# Designing an antibody Fv against the YcgL domain-containing protein M911_01360

The target, from Gammaproteobacteria: MQCYVYRSSRRQDTYVYLPAKDDFSNIPQALLNVFGTPEFALEFVLSPDRRLAREDPSQVLANLKNQGFHLQMPPENDRPA

The starting Fv, numbered sequentially along each chain: VH: QVQLVQSGAEVKKPGSSVKVSCKASGGSINRYLISWVRQAPGQGLEWMGWIGAGIGADNYAQKFQGRVIITADESSNTAYMELNSLKSEDTAVYYCAKNLTVKREDGLIKTSSAFDIWGQGTMVTVSS VL: DIVLTQTPLSLPVSLGDQASISCRSSQSVIDSDGDNSLHWYLQKPGQSPKLLIYKVSNRFSGVPDRFSGSGSGTDFTLKISRVEAEDLGVYFCSQMVNSSRLTFGAGTKLELK

Modelled complex:
């Protein structure tokens, strides 16, 4: 499945994956407001066995199919309990 | 200003492996698509693969599939290229490069496929 | 993989000549934004490659206006209106459509007669 990845302009290390180029229509407006202007980072073919740094590729595929986007948050390093 | 600084020259025996580093400064490597390109003496440029460091997605030229591993380490802001089962034909200068960022007509910033910043190159010599 | 064929492989010139270098792709290089992802580099002896032209015709920052790029479909051209000594070296075209596999042309050596 072709996947399109956009970087947040406002949030460090925050990305949105889309199943269609530039189609932000399924992303809640509140999320878009915090995300800021998206920056197109790259596109690639996503499969369940594809390596991703911090995301489960099967979960990304499911989110793209079921809700039309997948949000990748920065690593949780220093969060209080 | 972004800079890419590579590790020093290496001399290797056939059958061994080499790992070349590419340290970014002036920006976070997680924002880049990093490619590795090699050039044998007197020859042209040969693309080996890329990594989208923040995402961890990678892609390789068919010729190198199974022999090359491209990785990135966010904590050191460094990309790496490891080439295994070295042969004399692997004697080359190895470059890392990052993609140019451009603005589309609608104002959206994108990563283009042009390379605007190149490392200085790392000579790898494979001889017995 | 998209094959890029450069001609000529060697281009002898006198200073002040016009030079023209061809790059032909085996298939379309149009990306998901509708742009031709065809770029040109110059490599001078002992140096890393440097970007000259991106997306067929856009001069990179600091590149003199004597360099121009053109083309459509699968046929692309780099022109130098008046060759200067600093222009000597090897010119490469490249492509990478939709973050796929990148390829280079074999290179064209611009050298003095």
């Amino acid at each position: 499945m072709q996947c399109y990845v956009y970087r947040s302009s406002r949030r460090q290390d925050t990305y949105v994956y889309l199943p269609a180029k530039d189609d932000f229509s399924n992303i809640p407006q509140a999320l878009l407001n915090v995300f800021g202007t998206p920056e197109f980072a790259l596109e690639f073919v996503l499969s369940p066995d594809r390596r991703l740094a911090r995301e489960d590729p099967s979960q990304v595929l499911a989110n793209l199919k079921n809700q039309g986007f997948h949000l990748q948050m920065p690593p949780e390093n220093d969060r209080p309990a | 200003q972004v800079q890419l600084v590579q590790s020093g020259a290496e001399v290797k025996k056939p059958g061994s492996s080499v790992k070349v580093s590419c340290k970014a400064s002036g920006g976070s490597i997680n924002r880049y698509l990093i490619s590795w390109v090699r050039q044998a003496p007197g020859q042209g440029l040969e693309w080996m693969g890329w990594i989208g460091a923040g995402i961890g997605a990678d892609n390789y030229a068919q010729k190198f599939q199974g022999r090359v591993i491209i990785t990135a380490d966010e904590s050191s802001n460094t990309a790496y290229m490891e080439l295994n089962s070295l042969k004399s034909e692997d004697t080359a200068v190895y470059y890392c490069a990052k993609n140019l960022t451009v603005k589309r007509e609608d104002g959206l910033i994108k990563t283009s496929s042009a390379f605007d910043i190149w490392g200085q190159g790392t000579m790898v010599t494979v001889s017995s | 993989d998209i094959v890029l064929t450069q001609t000529p492989l060697s281009l002898p010139v006198s200073l002040g000549d016009q030079a023209s270098i061809s790059c032909r792709s085996s298939q379309s290089v149009i990306d998901s934004d509708g742009d031709n992802s065809l770029h040109w580099y110059l490599q001078k002896p002992g140096q890393s490659p440097k970007l000259l032209i991106y997306k067929v015709s856009n001069r990179f920052s600091g590149v003199p206006d004597r360099f121009s790029g053109s083309g459509s479909g699968t046929d692309f051209t780099l022109k130098i209106s008046r060759v200067e000594a600093e222009d000597l070296g090897v010119y490469f075209c490249s492509q990478m459509v939709n973050s796929s596999r990148l390829t280079f042309g074999a290179g064209t050596k611009l050298e003095l007669k």

All structures and binding outcomes described here came from computation, and none was measured.

## Contacts from the H2, H3, L1 and L3 loops

The first candidate changed heavy Gly56 to Leu in CDR-H2, where the glycine only grazed target Arg51, Leu52 and Ala53. The predicted call was no real difference in binding. Leucine grazed the same residues, while heavy Ala57 lost its packing on target Phe44 and heavy Ile70 its backbone hydrogen bond to target Arg51. The added bulk apparently found nothing to fill, and the starting design remained the current lead.

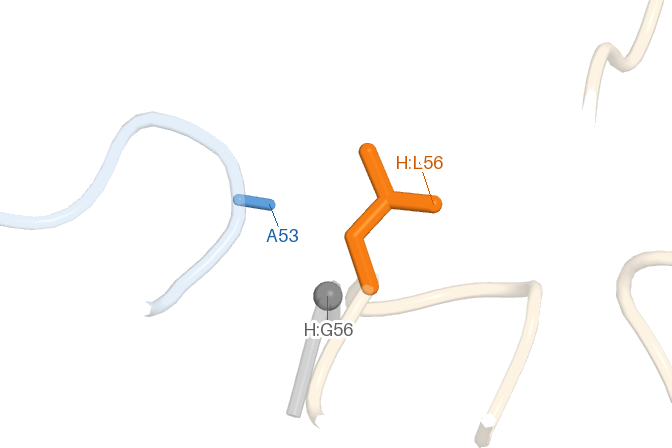
Heavy Gly56 to Leu beside target Ala53, with the old side chain gray, the new one orange and the target blue. Only one of the repeated predictions is pictured each time, with dashes for its possible hydrogen bonds; the discussion ignores those that don't recur across predictions.

Next came light Asp33 to Pro in CDR-L1. The aspartate formed a salt bridge with target Lys21, though it also lay near the like-charged target Asp22. The expected effect on affinity was severely detrimental, and no reliable pose emerged. Proline removes the charge and constrains the backbone, and either could have unsettled the loop.

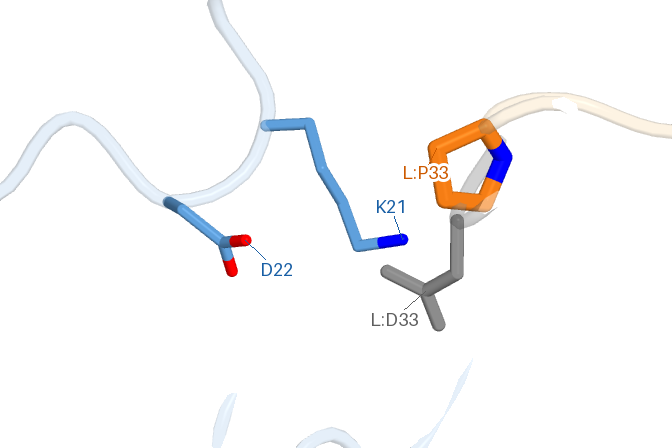
Light Asp33 to Pro, laid onto the earlier design's pose, with target Lys21 and Asp22.

Heavy Thr111 to Phe altered a CDR-H3 residue that paired backbone to backbone with target Phe40, packed on target Ala41 and hydrogen-bonded to its backbone. Binding was predicted to get much weaker. Phenylalanine lay against target Phe40 but kept none of those hydrogen bonds. A small hydroxyl-bearing residue probably suited this close approach to a target strand, where a ring would force the backbones apart.

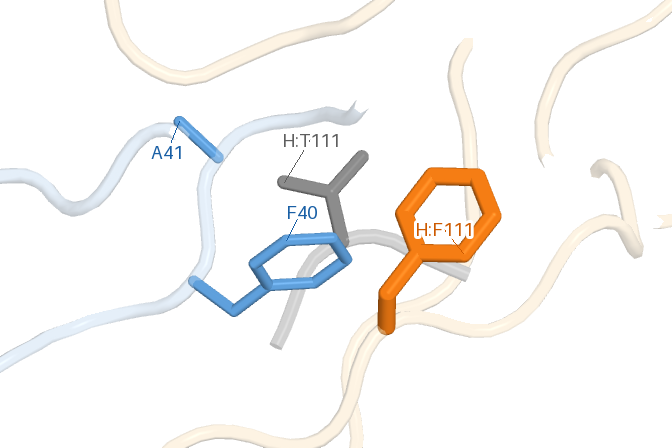
Heavy Thr111 to Phe, with target Phe40 and Ala41.

The next candidate combined light Ser32 to Thr, Asp33 to Asn and Ser99 to Lys. Ser32 hydrogen-bonded to target Lys21 and Glu43, Asp33 supplied the salt bridge, and Ser99 packed on target Glu43 and bonded to its backbone. The computed call was far worse, with no dependable pose. Losing the charge opposite target Lys21 was a plausible cause, but the replacements could not be judged separately.

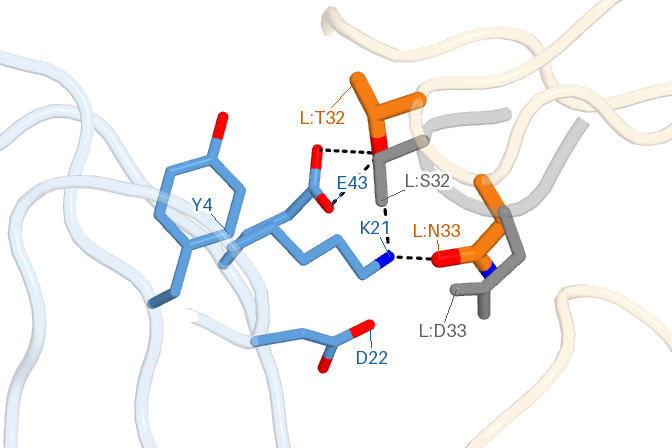
Light Ser32 to Thr and Asp33 to Asn, with target Tyr4, Lys21, Asp22 and Glu43.

## The heavy chain at target Phe40 and Phe44

Heavy Ile55 to Phe was tried with heavy Ile109 to Leu and Lys110 to Met. Ile55 sat against target Val5, Tyr15, Leu42 and Phe44 and made a backbone hydrogen bond with target Ala53. Ile109 packed on target Glu39 and paired with the backbone of Phe40, on which Lys110 also rested. The modelled effect on affinity was strongly detrimental.

Leu109 and Met110 preserved their predecessors' contacts, but Phe55 lost target Phe44 and the bond to Ala53, and heavy Leu108 came off target Glu39 and Phe40. The ring may have been too large for the hydrophobic patch, although it was never tested alone.

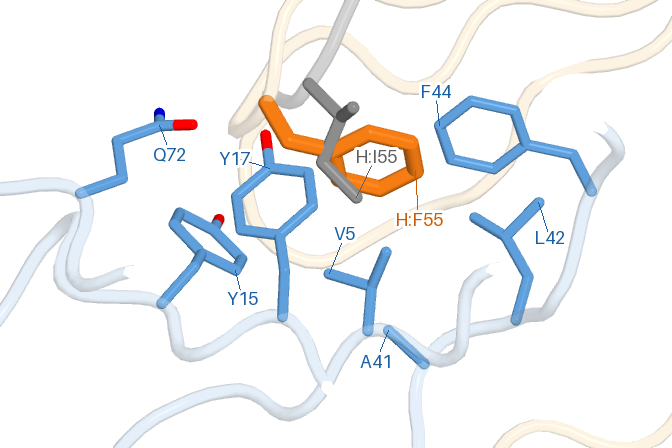
Heavy Ile55 to Phe, with target Val5, Tyr15, Tyr17, Ala41, Leu42, Phe44 and Gln72.

Heavy Ala57 to Thr changed a CDR-H2 residue that packed on target Phe44. Binding was predicted to get stronger, and this candidate became the current lead. Threonine kept the packing and added hydrogen bonds to target Arg50 and the backbone of Arg51. With both a methyl and a hydroxyl, it seemed well matched to the border between a hydrophobic patch and a polar loop. The bond from heavy Ile70 to target Arg51 disappeared, so it was apparently dispensable.

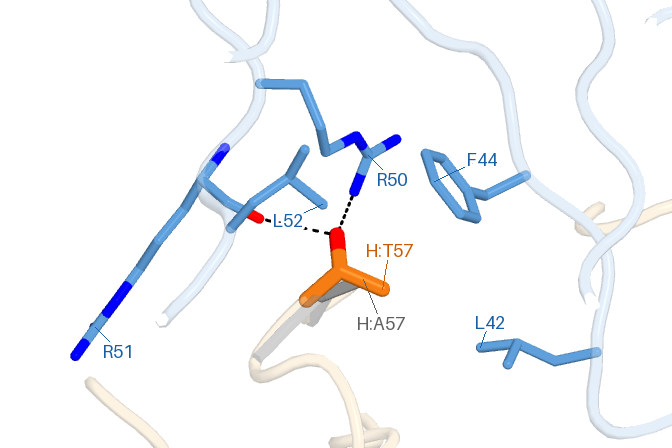
Heavy Ala57 to Thr, with target Leu42, Phe44, Arg50, Arg51 and Leu52.

## The charged and polar rim

With Thr57 in place, heavy Arg31 to Gly was paired with light Asp33 to Ile. Arg31 formed a salt bridge with target Glu39 and packed on target Arg7 despite their shared charge, while Asp33 still paired with target Lys21. The predicted call was worse. Gly31 made backbone hydrogen bonds to target Arg7 and Tyr15, and Ile33 packed on target Lys21, but heavy Ile55 slipped off target Phe44. The new contacts presumably did not make up for the lost salt bridges.

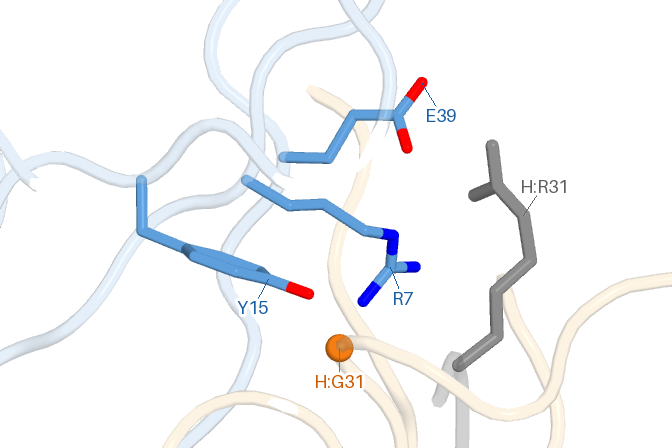
Heavy Arg31 to Gly, with target Arg7, Tyr15 and Glu39.

Heavy Asp58 to His and Arg104 to Glu followed. Asp58 had a salt bridge with target Arg51 and a backbone hydrogen bond to target Arg50, while Arg104 paired with target Asp22, close to Lys21. The expected effect on affinity was highly detrimental. His58 kept only the backbone bond, and Glu104 found no stable partner. Losing charge complementarity was the likely problem, though either site could have dominated.

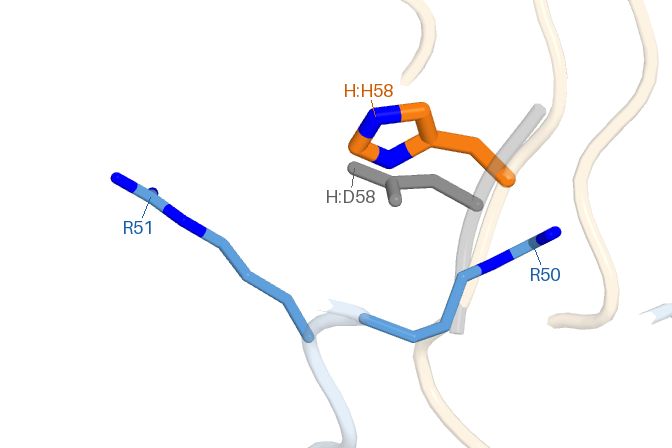
Heavy Asp58 to His, with target Arg50 and Arg51.

Another candidate carried heavy Asn30 to Lys, heavy Ile109 to Tyr and light Ser32 to Asp. In the current lead, Asn30 hydrogen-bonded to target Asp13, Ile109 lay along target Glu39 and Phe40, and Ser32 bridged target Lys21 and Glu43. The predicted effect was far weaker binding. No trustworthy pose was obtained, so repulsion between light Asp32 and target Glu43, or crowding by heavy Tyr109, remained guesses.

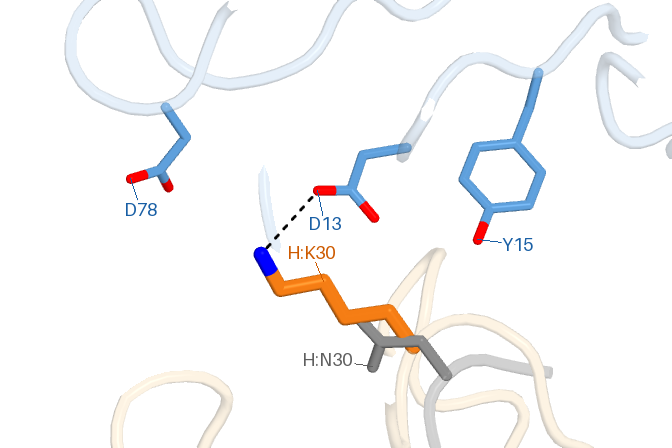
Heavy Asn30 to Lys, with target Asp13, Tyr15 and Asp78.

## Around target Tyr15 and the strand from Glu39 to Phe44

Heavy Gly54 to Ser came with heavy Ile109 to Thr. The glycine only brushed target Tyr15 and Gln72, and the isoleucine still packed on target Glu39. The computed call was much worse. Ser54 now lay against target Tyr15, while heavy Ile55 lost that contact. Thr109 held its backbone bond to target Phe40 but left Glu39, and heavy Leu108 came off both of those residues. Either replacement could have loosened the packing of its loop.

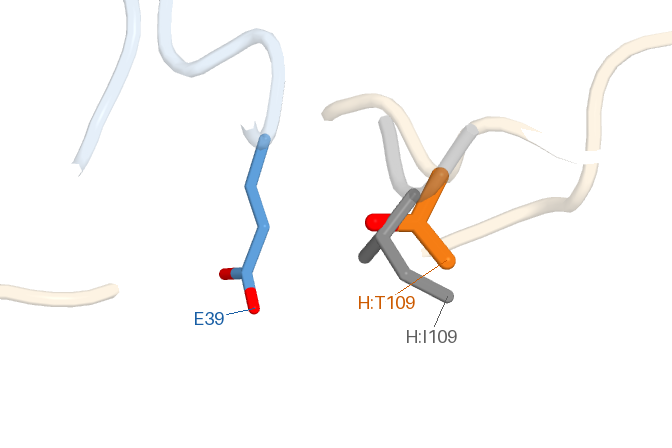
Heavy Ile109 to Thr, with target Glu39.

The next candidate combined heavy Thr101 to Tyr, heavy Lys110 to Ser and light Arg101 to Ser. Only Lys110 had a steady contact, on target Phe40. The predicted effect on affinity was beneficial, and all three replacements passed into the current lead.

Ser110 still packed on target Phe40, heavy Tyr101 just reached target Arg7, and light Ser101 made no lasting contact. Light Ser32 gained packing on target Lys21. These small shifts did not explain the gain well. Shedding positive charge may have helped against a site with several basic residues, but no single replacement could be credited.

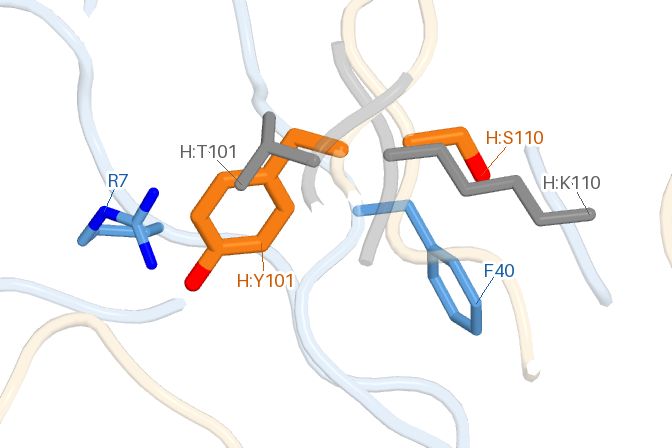
Heavy Lys110 to Ser and Thr101 to Tyr, with target Arg7 and Phe40.

Heavy Leu33 to Tyr changed a CDR-H1 residue that rested on target Leu42. Binding was predicted to get neither stronger nor weaker, so leucine stayed. Tyrosine made the same contact, while heavy Ile55 lost its packing on target Tyr17. Either side chain seemed able to cover target Leu42.

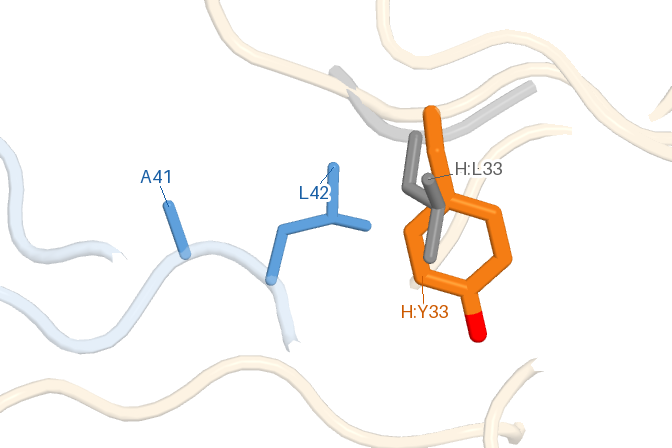
Heavy Leu33 to Tyr, with target Ala41 and Leu42.

Heavy Gly54 to Met was then tried with heavy Ser110 to Leu. By now Gly54 made a backbone hydrogen bond to target Arg54, and Ser110 lay on target Phe40. The modelled call was worse. Met54 packed on target Tyr15 and Leu42 but gave up the backbone bond, and Leu110 hardly reached target Phe40. Heavy Ile55 lost target Tyr15, as it had alongside Ser54, and heavy Thr57 lost target Phe44. A side chain at heavy 54 may displace its neighbor, although both tests included another replacement.

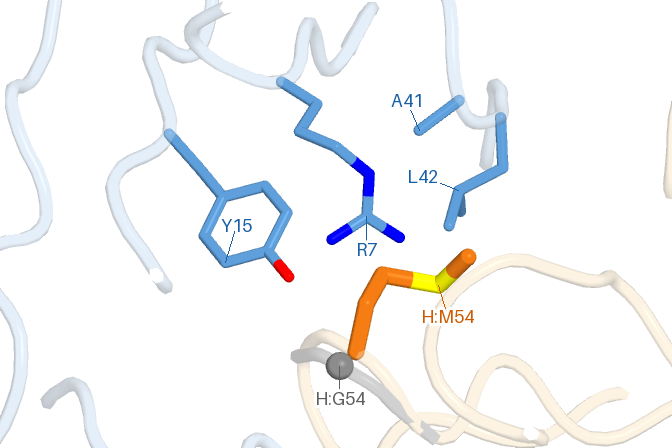
Heavy Gly54 to Met, with target Arg7, Tyr15, Ala41 and Leu42.

Light Ser99 to Pro altered the CDR-L3 residue that packed on target Glu43 and bonded to its backbone. Essentially no effect on affinity was expected, and serine was retained. Proline kept the packing without the hydrogen bond, which suggested that this bond contributed little.

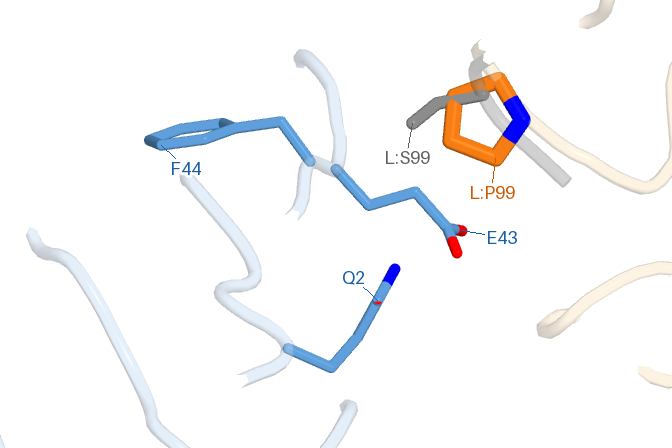
Light Ser99 to Pro, with target Gln2, Glu43 and Phe44.

Heavy Gly52 to Phe came with heavy Leu100 to Met. The glycine scarcely reached target Leu42, and the leucine had no steady target contact. The predicted effect was stronger binding, and both replacements entered the current lead. Phe52 packed on target Tyr15, Ala41 and Leu42, while heavy Ile55 gave up Leu42. The ring plausibly filled space that glycine had left empty. Met100 made no steady contact, but an indirect contribution could not be excluded.

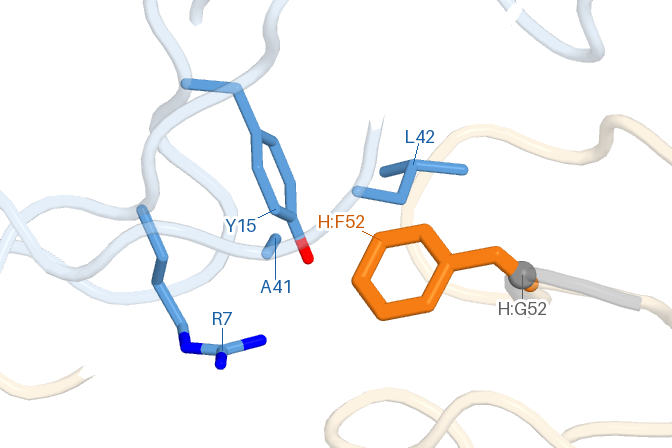
Heavy Gly52 to Phe, with target Arg7, Tyr15, Ala41 and Leu42.

## The complete interface

That candidate was the best overall, with a confidently modelled interface and far better predicted binding than the start. It carried heavy Phe52, Thr57, Met100, Tyr101 and Ser110, along with light Ser101. In this complex heavy Tyr101 hydrogen-bonded to target Arg7.

Its sequence was: VH: QVQLVQSGAEVKKPGSSVKVSCKASGGSINRYLISWVRQAPGQGLEWMGWIFAGIGTDNYAQKFQGRVIITADESSNTAYMELNSLKSEDTAVYYCAKNMYVKREDGLISTSSAFDIWGQGTMVTVSS VL: DIVLTQTPLSLPVSLGDQASISCRSSQSVIDSDGDNSLHWYLQKPGQSPKLLIYKVSNRFSGVPDRFSGSGSGTDFTLKISRVEAEDLGVYFCSQMVNSSSLTFGAGTKLELK

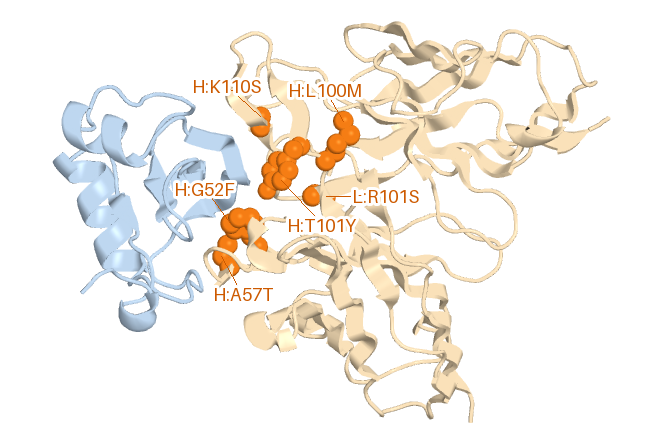
The whole final complex, with the target pale blue, the binder pale orange and the side chains that differ from the start as orange spheres.

## What this target wants

The predictions favored hydrophobic cover over target Val5, Tyr15, Tyr17, Leu42 and Phe44, supplied by heavy Trp50, Phe52 and Ile55, with leucine or tyrosine at heavy 33. At the polar edge of that patch, threonine at heavy 57 was preferred to alanine. Along target Glu39 to Ala41, they favored backbone pairing through heavy Ile109 and a small, polar Thr111, with serine between them in the best design.

Around the rim, they favored keeping opposite charges paired: heavy Arg31 with target Glu39, heavy Asp58 with target Arg51, heavy Arg104 with target Asp22, and light Asp33 with target Lys21. Light Ser32 linked target Lys21 and Glu43, while light 99 accepted serine or proline.

The clearest things to avoid were phenylalanine at heavy 111 and proline at light 33. On the less certain evidence of combined replacements, the predictions also argued against breaking the salt bridges, adding a side chain at heavy 54, or replacing heavy Ile55, heavy Ile109 or light Ser32.